The starting design was a 121-residue nanobody (VHH) directed at a MarR family protein from Pseudomonadota.

Target sequence: MPGIAEYLLGQTRSRVLAALLLHPEKALHVRELARLTGASAGSLHRELRGLSDAGLLLRSEVGRQVHYQANTQSPVFNDLAGLLRKTAGVARTA

Starting design: QVQLVETGGGSVQAGDSLTLSCAASERISSFNIVGWYRQVPGKEREPVAALFVSGGSANYADSVEGRFTISRDNAKNTMYLRMSSLKPEDTAVYYCAAWRFALGGRMVRYWGQGTQVTVSS

All structures, and all verdicts on whether a mutation helped, hurt or preserved binding, were computed rather than measured. Numbering is sequential along each chain, not an antibody scheme, and residues belong to the binder unless marked as the target's.

The nanobody sat across the target's strands and neighbouring loops. In CDR2, F52 lay against target A27, L58, S60, H67 and Q69, S54 made a backbone hydrogen bond to target Q69, and N59 hydrogen-bonded to target H67. N32 in CDR1 and M107 in CDR3 both met target L58, while F101 in CDR3 rested on target G55. In the framework, P47 touched target V62 and D62 formed a salt bridge with target R64.

## Mutant 1

Taken together, N32F+I33L+F101V appeared to disfavor predicted binding strongly relative to the starting design, the first incumbent. N32 had met target L58, I33 had grazed that strand, and F101 had covered target G55. The mutant could not be placed reliably, so the loss cannot be traced to one mutation.

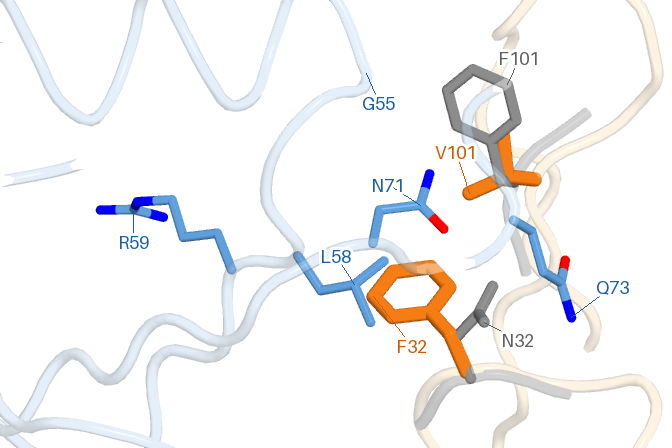
F101V and N32F overlaid on the earlier pose near target G55, L58 and Q73, with old side chains gray, new ones orange and target residues blue. Dashes in these pictures mark polar contacts in a single prediction; only those that persist from model to model count as bonds in the text.

## Mutant 2

The A50M+S57A+F101L mutant was predicted to bind less strongly than the incumbent. In CDR2, the longer M50 reached target V62, A57 stayed marginal, and N59 gained contacts with target V62 and the backbone of target Q65. L101, however, only brushed target G55, a loss that may have outweighed those gains.

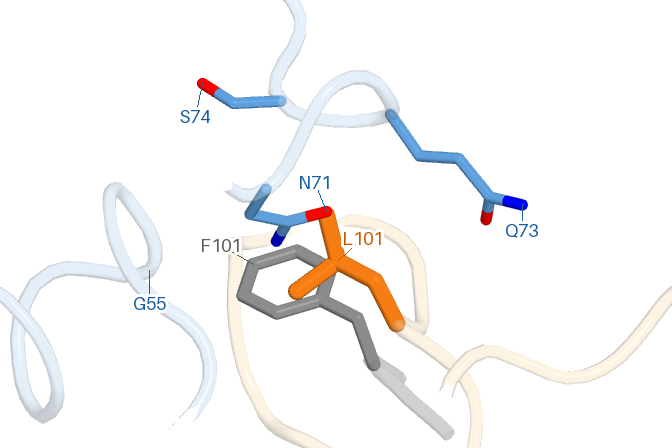
F101L beside target G55, N71, Q73 and S74.

## Mutant 3

The modelled interface for N59F was likely worse than the incumbent's. The ring kept contact with target H67 and added target A27, but gave up the hydrogen bond to that histidine. A small polar amide apparently suited this spot better.

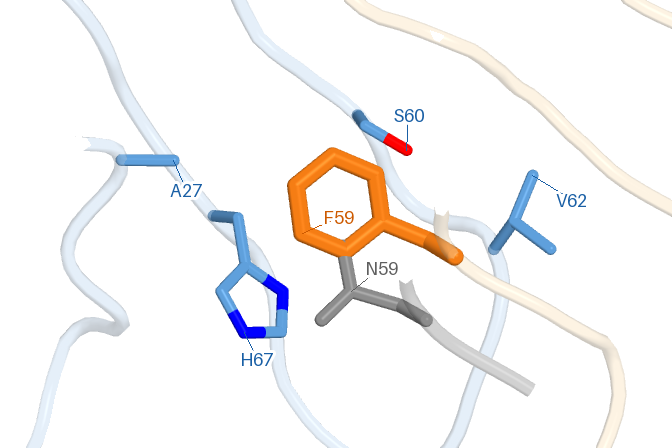
N59F near target A27, V62 and H67.

## Mutant 4

As a set, S54H+S57R+G105Y appeared to weaken predicted binding greatly. H54 kept the backbone bond to target Q69. R57 turned a marginal contact into hydrogen bonds with target A27 and H67 and a salt bridge with target E32, while Y105 in CDR3 settled against target G55 and P75. These added contacts do not explain the result.

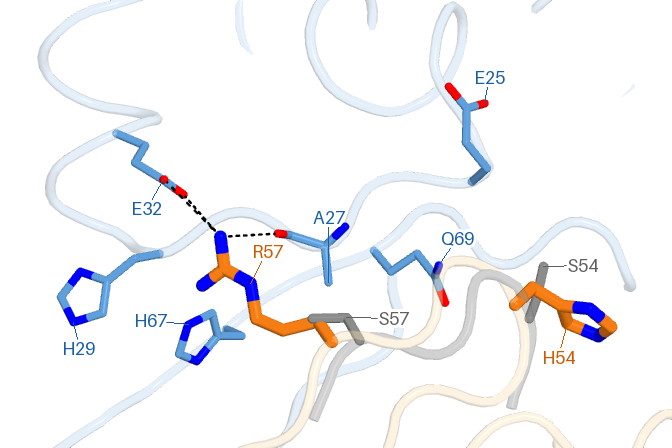
S57R and S54H near target A27, E32, H67 and Q69.

## Mutant 5

The F52V+S54T+G105N mutant was expected to bind far less strongly than the incumbent. No dependable binding mode emerged. Valine probably could not span the surface that F52 had covered, although the mutations beside target Q69 and G55 may also have contributed.

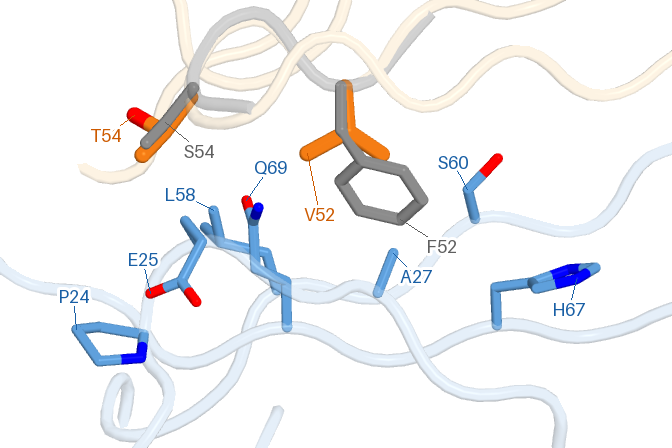
F52V and S54T overlaid on the earlier pose near target A27, H67 and Q69.

## Mutant 6

For F101L, the computed interface was likely poorer than the incumbent's. Leucine met target L58 instead of target G55. Glycine leaves its backbone exposed, and a flat ring may cover that surface better than a branched chain.

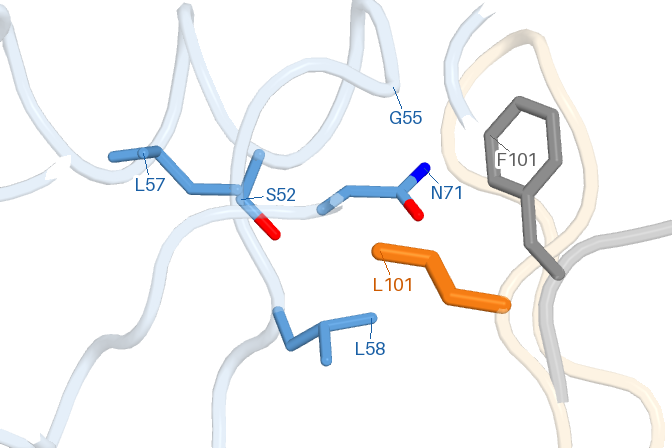
F101L near target G55, L58 and N71.

## Mutant 7

Taken on its own, G55A appeared to disfavor predicted binding sharply. The binder's G55, in CDR2, had only skimmed target E25, yet adding a methyl group left the complex without a reliable pose. The loop may need a backbone shape or tight clearance that glycine allows.

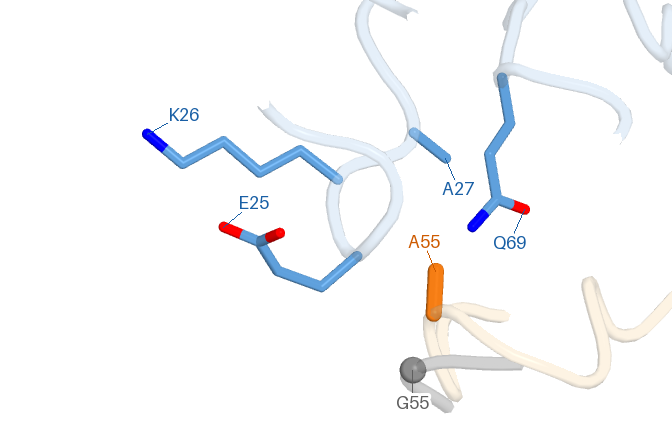
G55A near target E25, K26, A27 and Q69.

## Mutant 8

The F52H+G55L+G105S mutant was predicted to bind much more weakly than the incumbent. Its placement was uncertain. It made the central ring more polar and replaced two glycines at the rim of the interface, one of which had already proved sensitive alone.

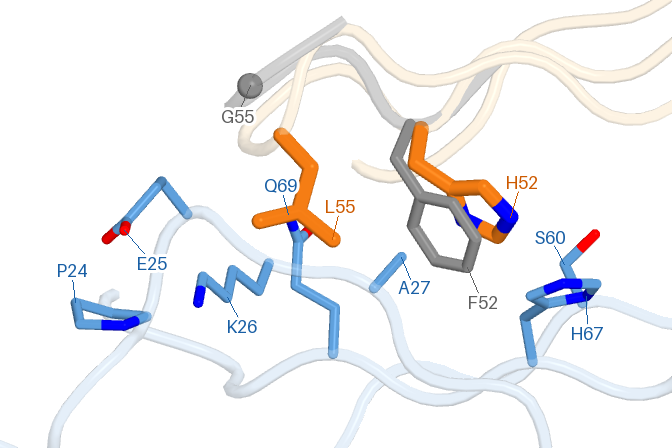
F52H and G55L overlaid on the earlier pose near target E25, A27, H67 and Q69.

## Mutant 9

The modelled interface for S30N+N32Q+S57T was likely better than the incumbent's, and all three mutations were carried forward. The longer Q32 kept target L58 and reached target Q73, while T57, with its extra methyl group, rested against target A27. N59 also gained target V62. Position 30 in CDR1 made no lasting contact before or after, but no mutation was tested separately to assign credit.

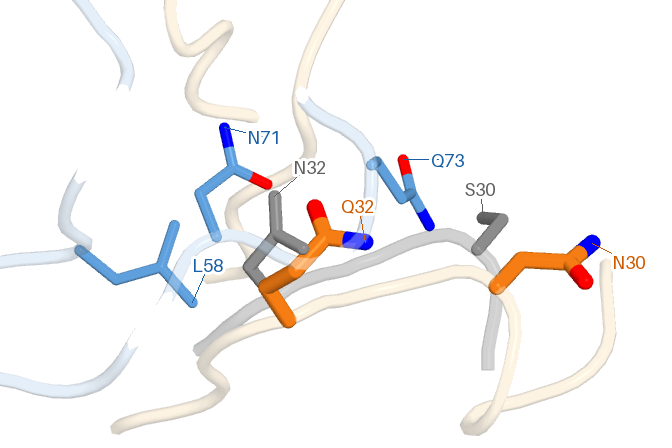
N32Q and S30N with target L58, N71 and Q73.

## Mutant 10

On its own, F101L appeared to reduce predicted binding relative to the new incumbent. F101 now lay against target Q73 and P75, and leucine kept only the former. Aromatic rings stack well on proline, which may explain the difference.

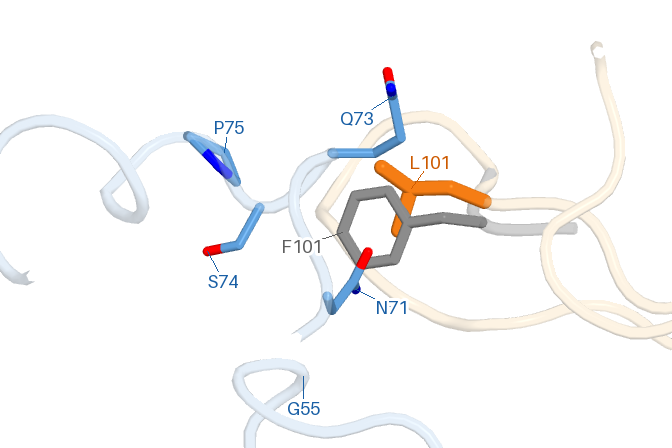
F101L near target Q73, S74 and P75.

## Mutant 11

The A50G+S54D+F101Y mutant was expected to bind far less strongly than the incumbent. G50 lost a faint contact with target S60, and Y101 exchanged target Q73 and P75 for target N71. D54 kept the backbone bond to target Q69, but its charge may have been unwelcome near target E25.

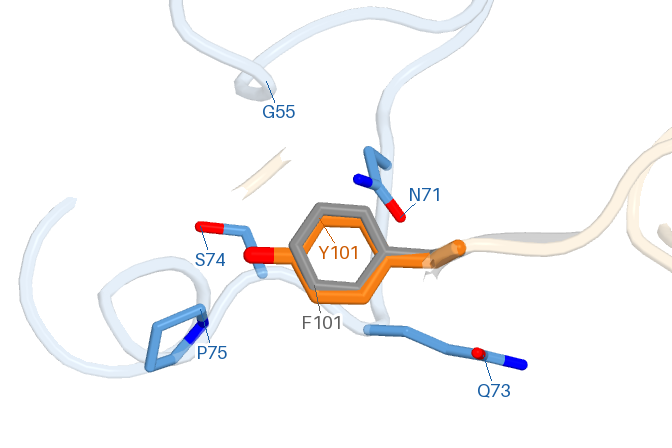
F101Y near target N71, Q73 and P75.

## Mutant 12

For F101Y alone, the computed interface was likely about equal to that of the incumbent, which was retained. Tyrosine kept target Q73 and P75 and added target N71 and S74. Either ring seemed acceptable, suggesting that the previous mutant suffered from its other mutations or from their combination.

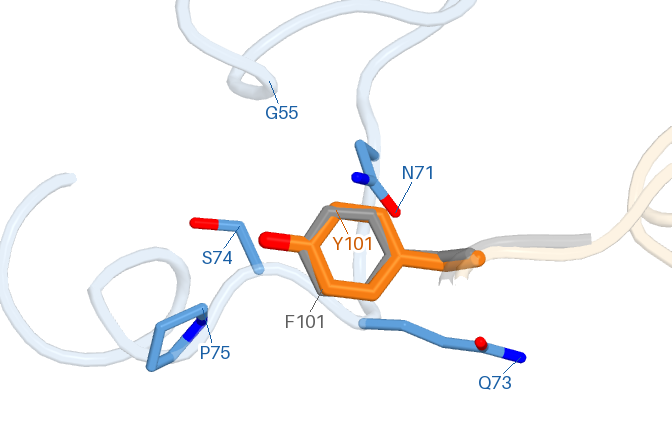
F101Y beside target N71, Q73, S74 and P75.

## Mutant 13

Taken on its own, S54L appeared to favor predicted binding, and this mutant became the incumbent. The backbone bond to target Q69 survived, and leucine added contact with target P24 and E25. It probably buried the proline ring and the nonpolar stem of the glutamate, which serine was too short to cover. F101 also gained target S74.

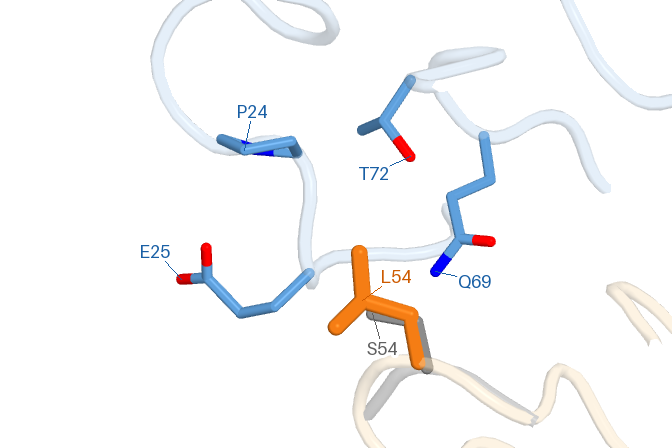
S54L near target P24, E25 and Q69.

## Mutant 14

The F52L mutant was predicted to bind far more weakly than the incumbent. F52 had bridged target A27, S60, H67 and Q69, and with leucine no trustworthy pose remained. Hydrophobicity alone seemed insufficient without the breadth of the ring.

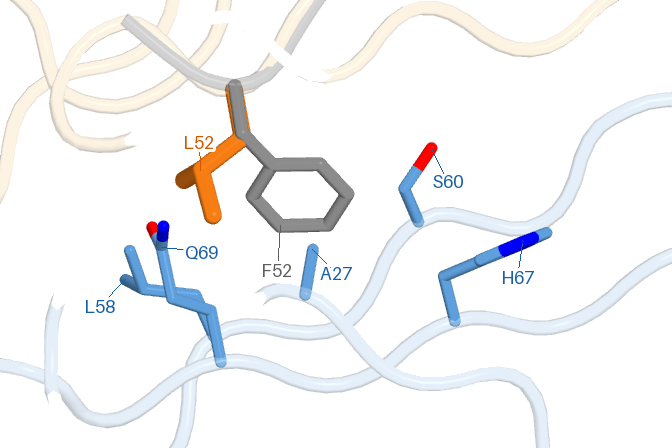
F52L overlaid on the earlier pose near target A27, S60, H67 and Q69.

## Mutant 15

The modelled interface for Q32I+N59L+F101E was likely far worse than the incumbent's, and its geometry was unresolved. The mutations removed the amide of Q32, by now hydrogen-bonded to target N71, and the amide beside target V62 and H67. They also put a charge where a ring had covered target P75. Any of these could have mattered.

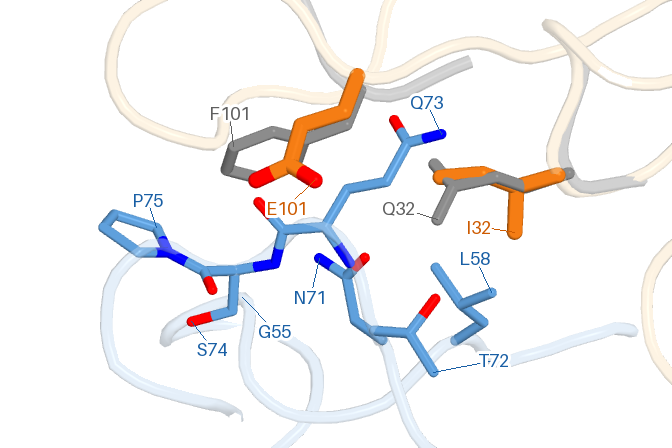
F101E and Q32I near target L58, N71, Q73 and P75.

## Mutant 16

By itself, N59Y appeared to disfavor predicted binding strongly. Tyrosine kept target H67 but lost target V62, and F101 slipped off target S74. As with phenylalanine earlier, a ring seemed too bulky for this position.

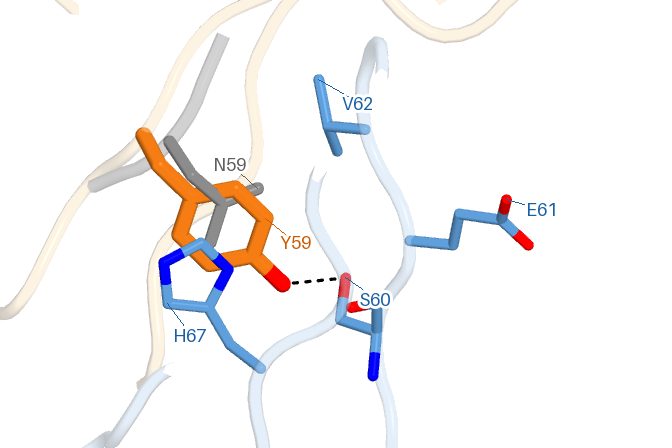
N59Y near target S60, V62 and H67.

## Mutant 17

The M107D mutant was expected to bind about as strongly as the incumbent, which stayed in place. Methionine had touched target L58, whereas aspartate made no persistent contact, and F101 lost target S74. Both contacts therefore seemed dispensable.

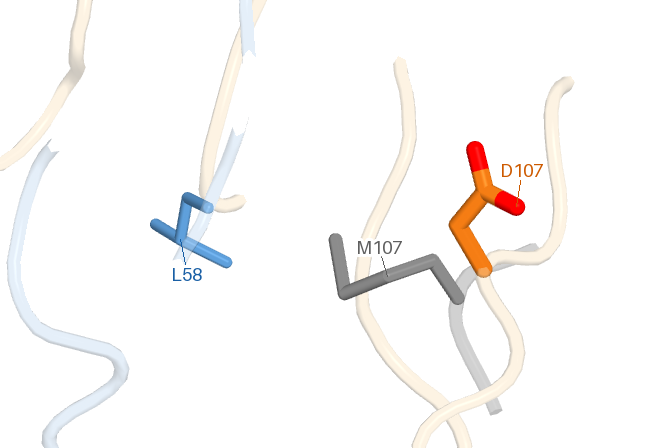
M107D with target L58.

## Mutant 18

For Q32F, the computed interface was likely much poorer than the incumbent's. The ring still met target L58 but lost target Q73 and the hydrogen bond to target N71, while M107 came away from target L58. Nonpolar bulk apparently could not replace glutamine's polar tip.

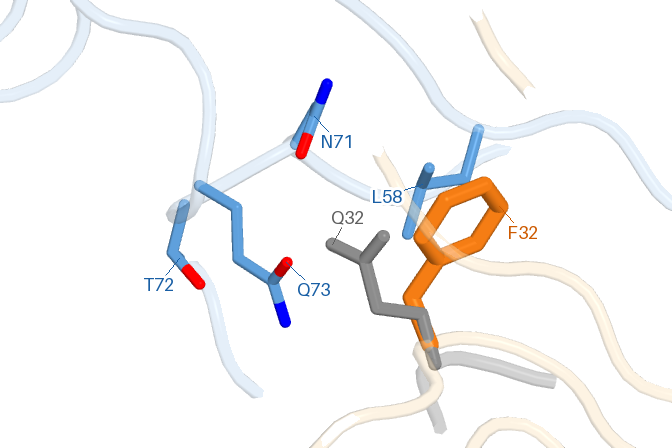
Q32F near target L58, N71 and Q73.

## Mutant 19

Taken alone, Q32L appeared to weaken predicted binding greatly. Glutamine had linked target L58, N71 and Q73, whereas the leucine mutant found no convincing placement. Since the two side chains are similar in size, the amide was probably what mattered.

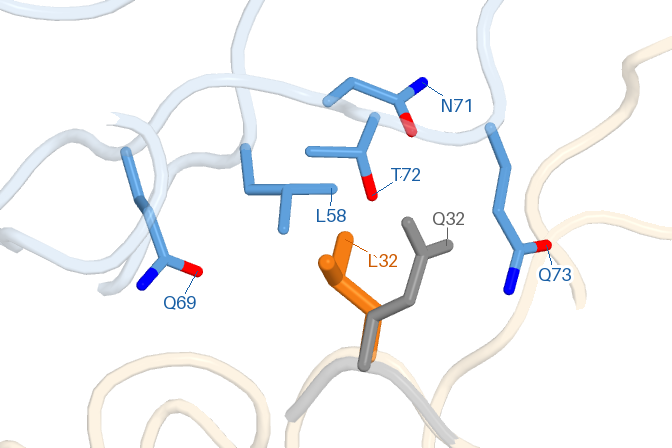
Q32L overlaid on the earlier pose near target L58, N71 and Q73.

## What the predictions favor

The best design was mutant 13, carrying S30N+N32Q+S54L+S57T. It was predicted to bind far better than the starting design, with a confidently modelled interface.

Final design: QVQLVETGGGSVQAGDSLTLSCAASERISNFQIVGWYRQVPGKEREPVAALFVLGGTANYADSVEGRFTISRDNAKNTMYLRMSSLKPEDTAVYYCAAWRFALGGRMVRYWGQGTQVTVSS

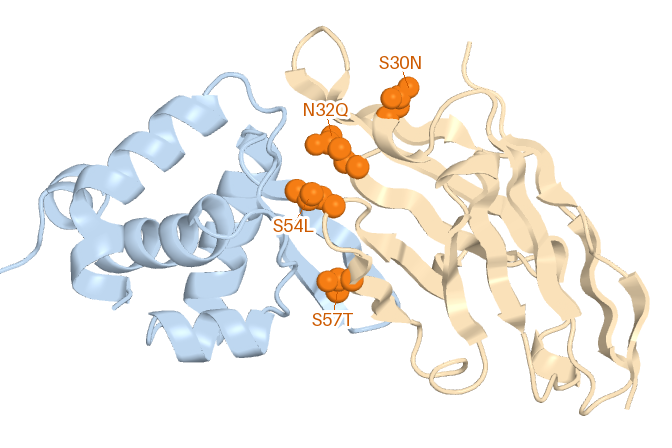
The final complex, with the target pale blue, the binder pale orange and side chains that differ from the start as orange spheres.

The predictions favor two aromatic anchors: phenylalanine at 52 across target A27, S60, H67 and Q69, and phenylalanine or tyrosine at 101 on the target loop from N71 to P75. Beside these they favor amides, with glutamine at 32 reaching target N71 and Q73, and asparagine at 59 against target V62 and H67. Leucine at 54 adds cover over target P24 and E25 while preserving the backbone bond to target Q69. Threonine at 57 fits target A27, although its benefit was never isolated, and position 107 appears tolerant.

They argue against leucine in place of either anchor, rings at 59, hydrophobic replacements for Q32, and giving up the binder's glycine at 55.